The target is an amidase from Acidobacteriota: MDPNLTSPPVTPLAADLLQHVQVLSTTMRIHDLTIDKPEIIEYLRRIAPSKQEIALVHALEVGITEMQARRERRH

The starting antibody Fv, numbered sequentially along its heavy (H:) and light (L:) chains, is: VH: EVQLVESGGGLVQPGGSLRLSCAASGYTISEYPINWVRQAPGKGLEWVGWIDSDIGAKTYAADFKRRFTFSLDTSKSTAYLQMNSLRAEDTAVYYCAKQITIIEHYTRVIDVWGQGTLVTVSS VL: DIQLTQSPSSLSASVGDRVTITCSASQDGGKNLNWYQQKPGKAPKVLIYFASNLMSGVPSRFSGSGSGTDFTLTISSLQPEDFATYYCQQNYLVIITFGQGTKVEIK

Predicted structure:
């Protein structure tokens, strides 16, 4: 019987307990990620709970877009 | 029923300025991003940019970044497009349009469009 | 920015014909592509999102397919109300672009 596991069935190592992001071929999964950056927290607090996830994804897109634009400007 | 109505278009000289309005009804205008899209006569659709006041974001297509400014007045349920230093090639029908995000894939869809307002830039 | 190239630029077809329109993207954006219909003098209307999903109320004769850089809009049996210009639109990151459009005219 193949168990449906999201973590090792044995005692996990400390590094495994901190691995909260999985990047797959067509998706990314985030599980139990704790972020204690005050500026990120304050940004999301101003946003309705129902929109907080959309806002987080949007912030990642803006960041990636800016990093791509910086690469193009540098030659 | 969700509706968007553009106004403020008209004839303006090159180098001039014009402010377009986009009045929203049937929903709270700040809840969803407003896109501005233009279409020159006989030509295709060109994205100008969008504003989402709830998340504090604006994005402009590169060609408009220095000349166009978006704003929103929630008390009047109205979005604005301020256009400065207008050129003949800015002659177009200007649409405002509501965007939604479909959570399943975080897909952005421009779901409700206004009927557009014509801006003519000519001497 | 992702550039979108539609083909053909225009076509003539008869009621009942199967119509196929393609959209090629300059980069791989997965399935982040939408299709819009615009009739003369009217605002655009979204037909398809995420490459293949029909918007509510869109007739089932419309279908979309593709992923990566090559996408197709198909009208299985063209109806009189389907004579319009069709646009693909990409959703890659925060910048939006449209294809040049494909005009479908009556033969």
């Amino acid at each position: 019987m193949d168990p449906n596991l999201t973590s090792p069935p044995v005692t996990p190592l400390a590094a495994d307990l901190l691995q909260h992001v999985q990047v797959l071929s067509t998706t990314m999964r985030i599980h139990d990620l704790t972020i204690d950056k005050p500026e990120i927290i304050e940004y999301l607090r101003r946003i309705a709970p129902s929109k907080q996830e959309i806002a987080l994804v949007h912030a990642l897109e803006v960041g990636i877009t800016e990093m791509q634009a910086r690469r193009e400007r540098r030659h | 029923e969700v509706q968007l109505v553009e106004s403020g278009g008209g004839l303006v000289q090159p180098g001039g300025s014009l402010r377009l309005s986009c009045a929203a009804s049937g929903y709270t205008i700040s809840e969803y991003p407003i896109n501005w899209v233009r279409q020159a006569p006989g030509k295709g659709l060109e994205w100008v940019g969008w504003i989402d006041s709830d998340i504090g974001a604006k994005t402009y297509a590169a060609d408009f970044k220095r000349r166009f400014t978006f704003s929103l007045d929630t008390s009047k349920s109205t979005a604005y497009l301020q256009m400065n230093s207008l050129r003949a090639e800015d002659t177009a029908v200007y649409y405002c349009a509501k965007q939604i995000t479909i959570i399943e894939h975080y897909t952005r869809v421009i779901d409700v469009w206004g009927q557009g307002t014509l801006v003519t830039v000519s001497s | 920015d992702i550039q979108l190239t539609q083909s053909p630029s225009s076509l003539s077809a008869s009621v009942g014909d199967r119509v196929t329109i393609t959209c090629s993207a300059s980069q791989d954006g997965g399935k982040n592509l939408n299709w819009y219909q615009q009739k003369p003098g009217k605002a655009p209307k979204v037909l398809i999102y995420f490459a293949s999903n029909l918007m509510s109320g869109v007739p089932s004769r419309f279908s979309g397919s593709g992923s990566g850089t090559d996408f197709t809009l198909t009208i299985s049996s063209l109806q009189p109300e389907d004579f319009a210009t069709y646009y693909c639109q990409q959703n890659y990151l925060v910048i939006i672009t449209f294809g040049q459009g494909t005009k479908v005219e009556i033969k």

All structures and binding outcomes here are predicted, and none has been measured.

The first mutant is L:Y92Q+L:L93K, in CDR-L3. In the starting design, the initial reference, L:Y92 has no stable contact, while L:L93 rests against the target's E61 and I64 (target residues carry no prefix). The pair is predicted to impair binding and is dropped. No reliable pose emerges, but a charged lysine may be a poor partner for nonpolar I64.

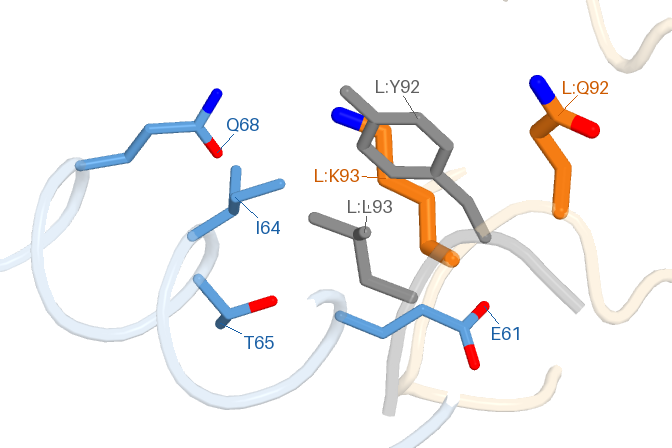
L:Y92Q+L:L93K beside E61, I64, T65 and Q68, with old side chains gray, new ones orange and target residues blue. Only one of the repeated predictions is pictured each time, with dashes for its possible hydrogen bonds; the discussion ignores those that don't recur across predictions.

H:I103T+L:L54R alters a CDR-H3 isoleucine that lies against I54 and a CDR-L2 leucine with no persistent contact. Predicted binding is about the same, so the reference stays. The smaller, more polar threonine only grazes I54, suggesting that this contact can be loosened at little cost.

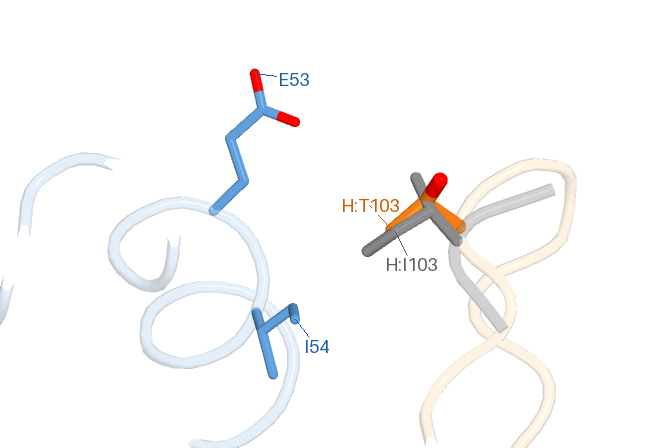
H:I103T with the target's E53 and I54.

H:R108F+L:L93I replaces the CDR-H3 arginine that forms a salt bridge with E61, and the leucine against E61 and I64. It is predicted to impair binding severely, and the complex cannot be placed with confidence. Phenylalanine cannot pair with a carboxylate, and isoleucine branches closer to the backbone than leucine, so both charge and shape may suffer.

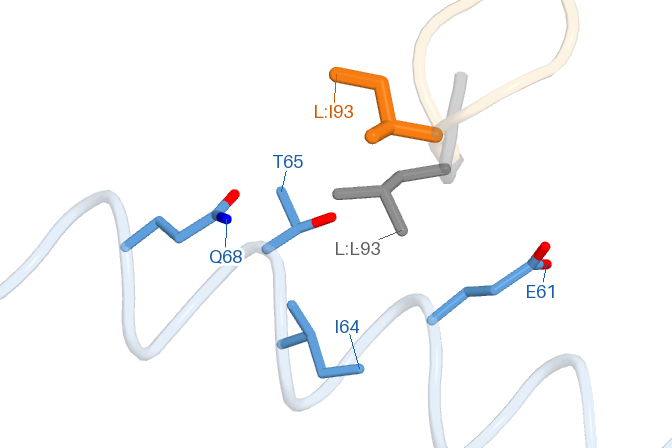
L:L93I with E61, I64, T65 and Q68.

In H:Y106K+L:L93Y, the same leucine changes along with a CDR-H3 tyrosine that hydrogen-bonds to E53 and lies across E53 and V57. A large impairment of binding is predicted, with no dependable pose. Lysine could in principle pair with E53, but it lacks the ring's broad face, and tyrosine may be too bulky at L:93.

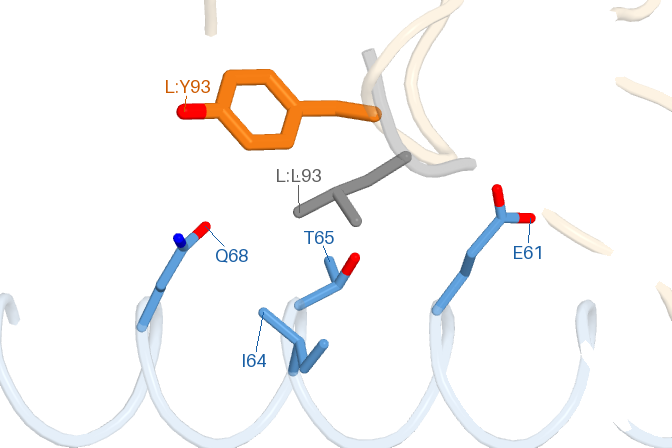
L:L93Y laid onto the reference pose, near E61, I64, T65 and Q68.

H:D54E+L:L93I lengthens a CDR-H2 aspartate that lies against K51 and forms a salt bridge with it, and again swaps the leucine at I64 for its isomer. The mutant is predicted to impair binding, and its pose is uncertain. Both changes preserve chemical character, which points to reach or branching as the problem.

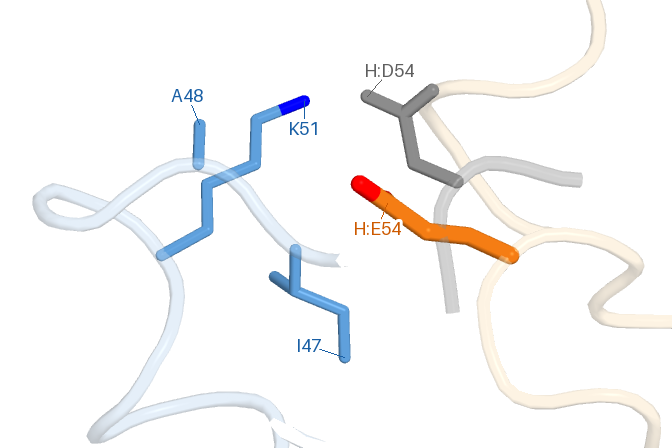
H:D54E with I47, A48 and K51.

H:D54S+L:V94I removes that charge opposite K51 and enlarges a CDR-L3 valine nestled against E61, V62 and T65. It is predicted to improve binding and becomes the reference. Serine still touches K51, although both H:54 and H:D52 lose their salt bridges to it. Isoleucine keeps valine's partners and may fill the space better, but either change could supply the gain.

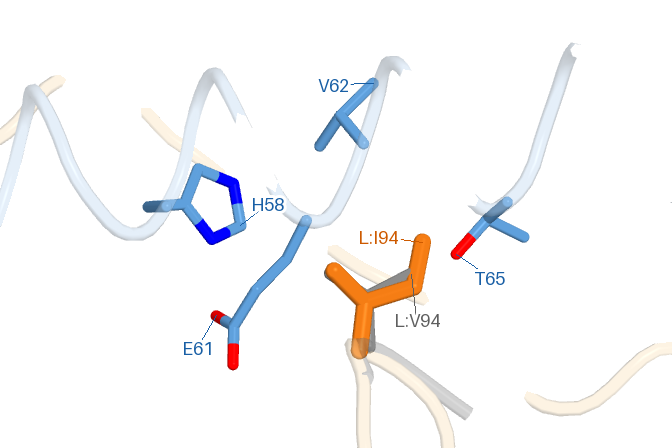
L:V94I with H58, E61, V62 and T65.

H:T101S+L:L93H takes a methyl group from a CDR-H3 threonine resting on I54 and replaces the leucine against E61 and I64. Together they are predicted to impair binding. Serine only skims I54, H:I103 loses its hold there too, and histidine merely brushes T65. Thinner nonpolar packing at both sites is the likely cause.

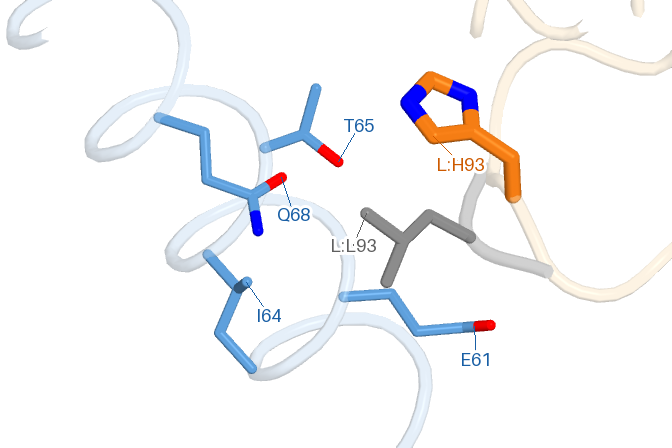
L:L93H with E61, I64, T65 and Q68.

H:S54R+H:R108S changes the serine touching K51 and the arginine paired with E61. This is predicted to impair binding greatly, leaving no trustworthy pose. The charges are plausibly misplaced, with a cation added beside K51 and another withdrawn from E61.

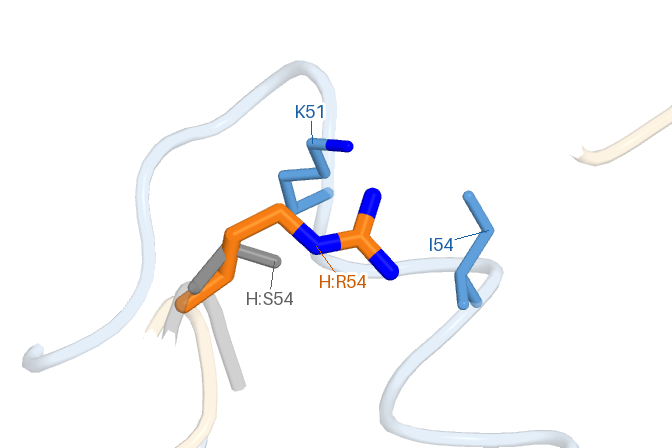
H:S54R laid onto the reference pose, near K51 and I54.

L:Y92G+L:I94D alters a tyrosine that lightly brushes E61 and Q68, and the isoleucine against E61, V62 and T65. The combination is predicted to impair binding. Glycine retains a faint contact with E61, while aspartate hydrogen-bonds to T65 but gives up the packing. That bond probably cannot repay the loss of nonpolar contact and the placement of an acid near E61.

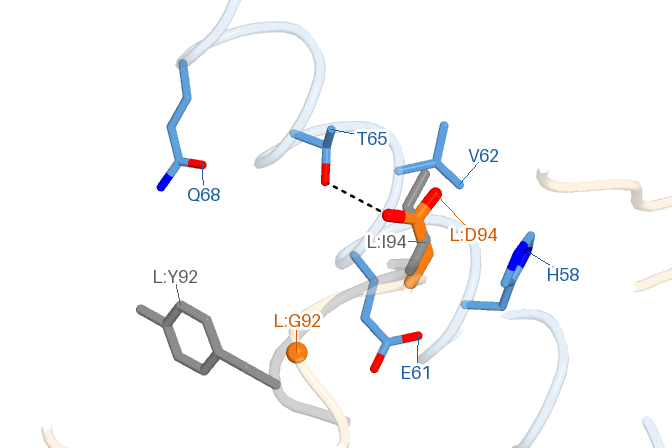
L:Y92G+L:I94D with H58, E61, V62, T65 and Q68.

H:S54F+L:L93Q puts a ring in place of the serine at K51 and an amide in place of the leucine at E61 and I64. Predicted binding is heavily impaired, and the arrangement of the complex is unresolved. Crowding near K51, added polarity near I64, or both could be responsible.

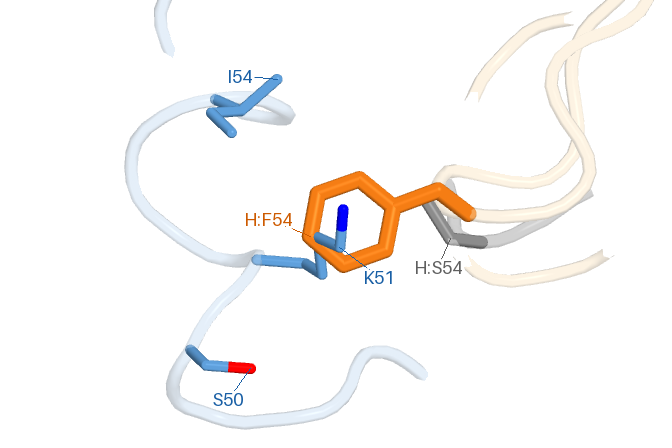
H:S54F laid onto the reference pose, near S50, K51 and I54.

H:E31Q+H:Y32W+L:L93F changes that leucine together with CDR-H1, where H:E31 makes a backbone hydrogen bond to K51 and H:Y32 grazes it. The mutant is predicted to impair binding. The CDR-H1 contacts persist, whereas phenylalanine keeps I64 but loses E61, making L:93 the likelier source of the cost.

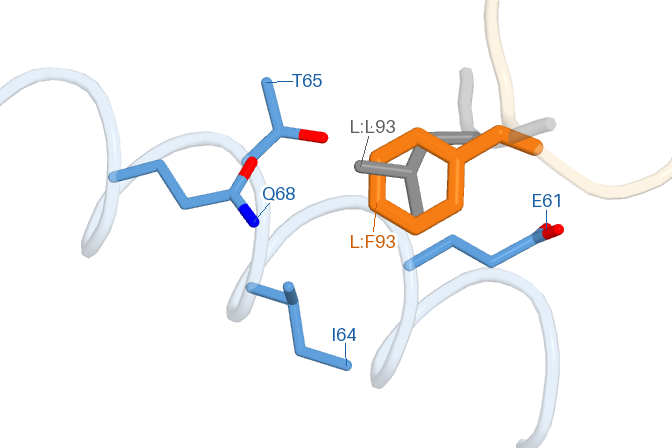
L:L93F with E61, I64, T65 and Q68.

H:A57T+H:T59N concerns the CDR-H2 residues facing the target's H58, which the alanine lies against and the threonine just reaches. Predicted binding is essentially unchanged, and the reference is kept. H:T57 adds a hydrogen bond to H58, while H:N59 remains marginal. The new bond may only replace those that the polar groups would otherwise make with water.

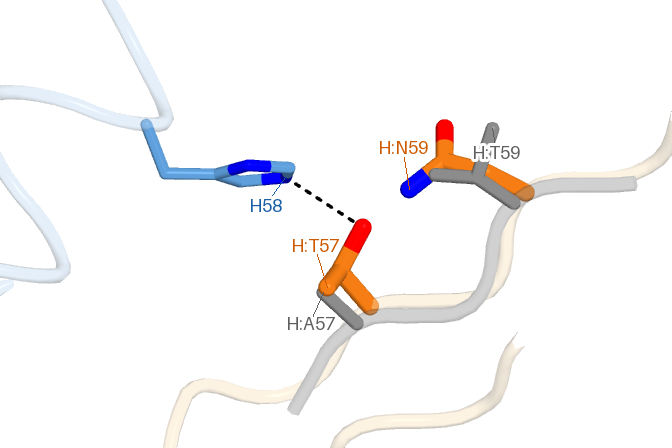
H:A57T+H:T59N with the target's H58.

H:Y106F+L:I94L removes the hydroxyl from the tyrosine bonded to E53 and reshapes the isoleucine against E61, V62 and T65. The predicted effect is about neutral, and neither change is adopted. Phenylalanine loses the hydrogen bond but covers E53, I54 and V57, and leucine keeps isoleucine's partners. Nonpolar coverage seems to matter more than the hydroxyl.

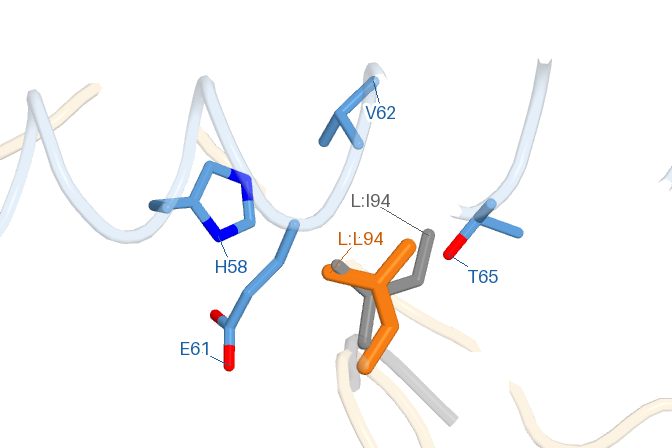
L:I94L with H58, E61, V62 and T65.

H:G56L+H:I103L gives a side chain to a CDR-H2 glycine with no lasting contact and alters the isoleucine on I54. Binding is predicted to improve, and both changes enter the reference. H:L56 now lies against Y43, R46 and I47, while H:L103 stays on I54. The newly covered, largely nonpolar surface probably explains the gain, although neither change is tested alone.

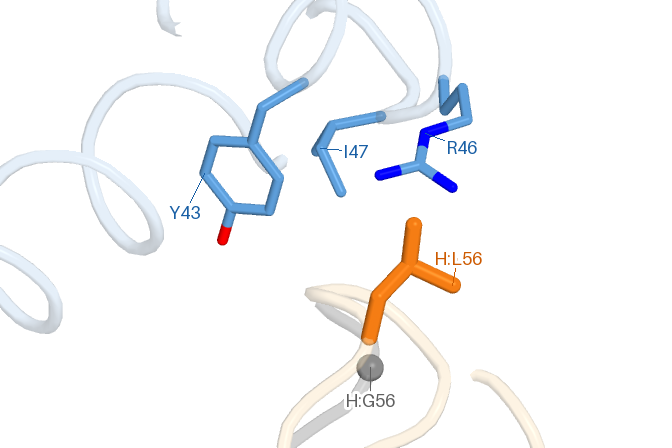
H:G56L with Y43, R46 and I47.

H:L56Q+L:I94M replaces that leucine on Y43, R46 and I47, and the isoleucine on E61, V62 and T65. It is predicted to impair binding. Glutamine holds only I47, whereas methionine keeps the earlier contacts and adds H58. Lost coverage at H:56 is the simplest reading, though methionine's flexibility may also carry a cost.

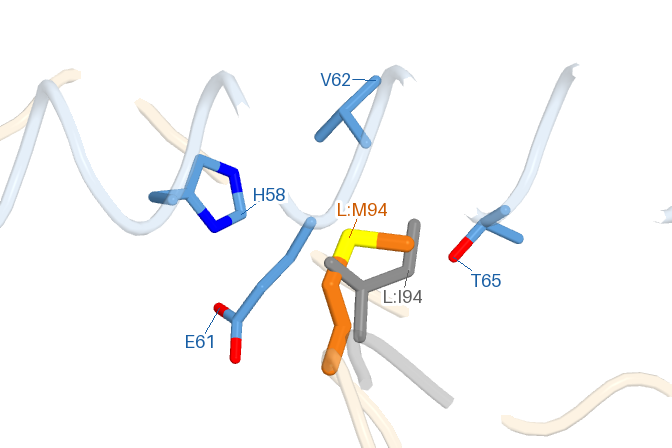
L:I94M with H58, E61, V62 and T65.

H:S54T+H:A57S+L:L93D changes the serine at K51, the alanine at H58 and the leucine at E61 and I64. The set is predicted to impair binding sharply and yields no credible pose. Aspartate is the main suspect, as it would remove nonpolar surface and bring a negative charge toward E61.

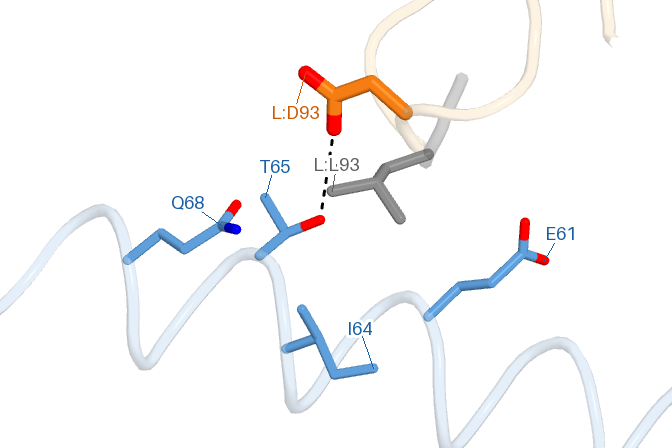
L:L93D with E61, I64, T65 and Q68.

H:Y32K+L:Y92L+L:L93I replaces tyrosines that skim K51 and E61, respectively, along with the same leucine. Predicted binding is strongly impaired. H:K32 sits near the like-charged K51, L:L92 still only skims E61, and L:I93 makes no stable contact. Repulsion and lost packing probably add together.

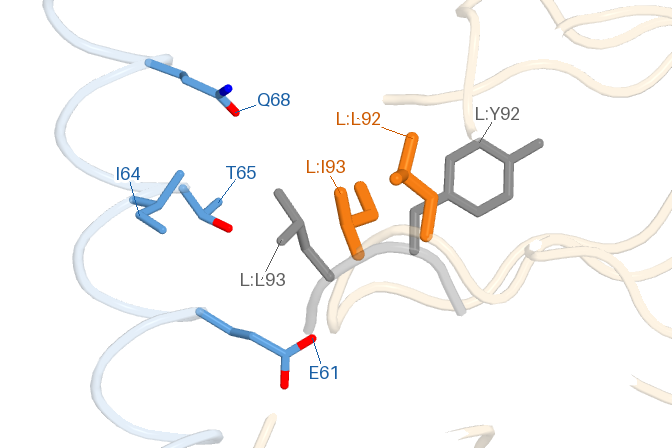
L:Y92L+L:L93I with E61, I64, T65 and Q68.

H:P33G+H:W50L+H:K58I spans CDR-H1 and CDR-H2. Of the old residues, only the tryptophan consistently meets the target, at H58. The mutant is predicted to improve binding and becomes the reference. None of the new residues makes a stable target contact, so the contacts do not explain the gain.

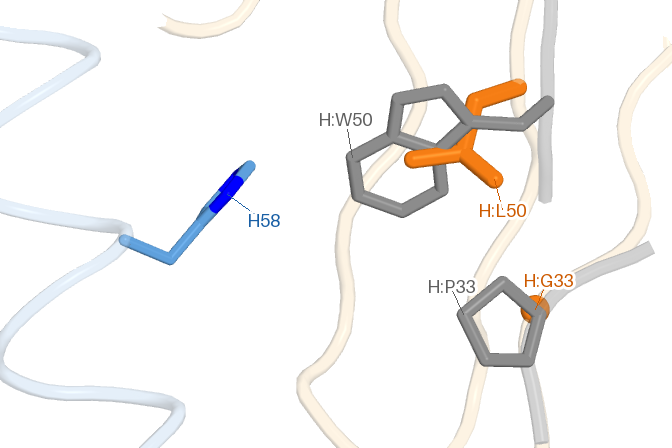
H:P33G+H:W50L with the target's H58.

This mutant is the best design overall and is predicted to bind far better than the start. It carries H:P33G+H:W50L+H:D54S+H:G56L+H:K58I+H:I103L+L:V94I, and its interface is modelled with confidence.

Its sequence is: VH: EVQLVESGGGLVQPGGSLRLSCAASGYTISEYGINWVRQAPGKGLEWVGLIDSSILAITYAADFKRRFTFSLDTSKSTAYLQMNSLRAEDTAVYYCAKQITILEHYTRVIDVWGQGTLVTVSS VL: DIQLTQSPSSLSASVGDRVTITCSASQDGGKNLNWYQQKPGKAPKVLIYFASNLMSGVPSRFSGSGSGTDFTLTISSLQPEDFATYYCQQNYLIIITFGQGTKVEIK

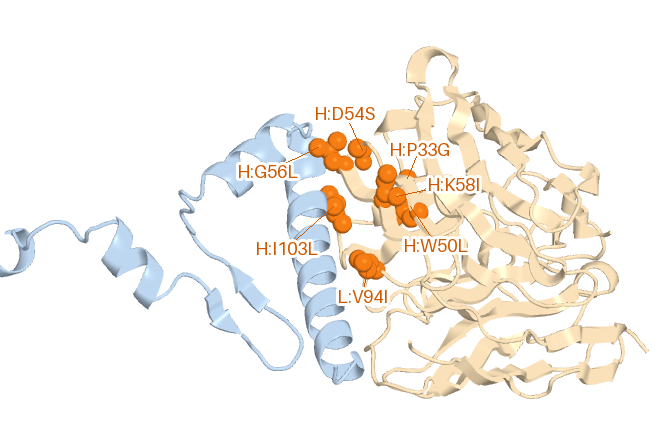
The final complex, with the target pale blue, the binder pale orange and side chains that differ from the start as orange spheres.

On this mostly helical site, the predictions favor well-fitted nonpolar side chains around a retained salt bridge. They favor leucine at H:56 against Y43, R46 and I47, isoleucine or leucine at L:94 against E61, V62 and T65, and an aromatic ring at H:106 over E53 and V57. H:T101 and H:L103 cover I54, and small residues suit H:54 at K51 and H:57 at H58. H:E31 and H:I55 supply backbone hydrogen bonds to K51 and Y43, with H:I55 also resting on A55 and H58.

The predictions also favor keeping H:R108 opposite E61 and L:L93 against E61 and I64. Every mutant that replaces either fares worse, even with isoleucine at L:93, though each carries other changes too. They argue against positive charge or a bulky H:54 beside K51, acids near E61, and giving up nonpolar packing for a hydrogen bond.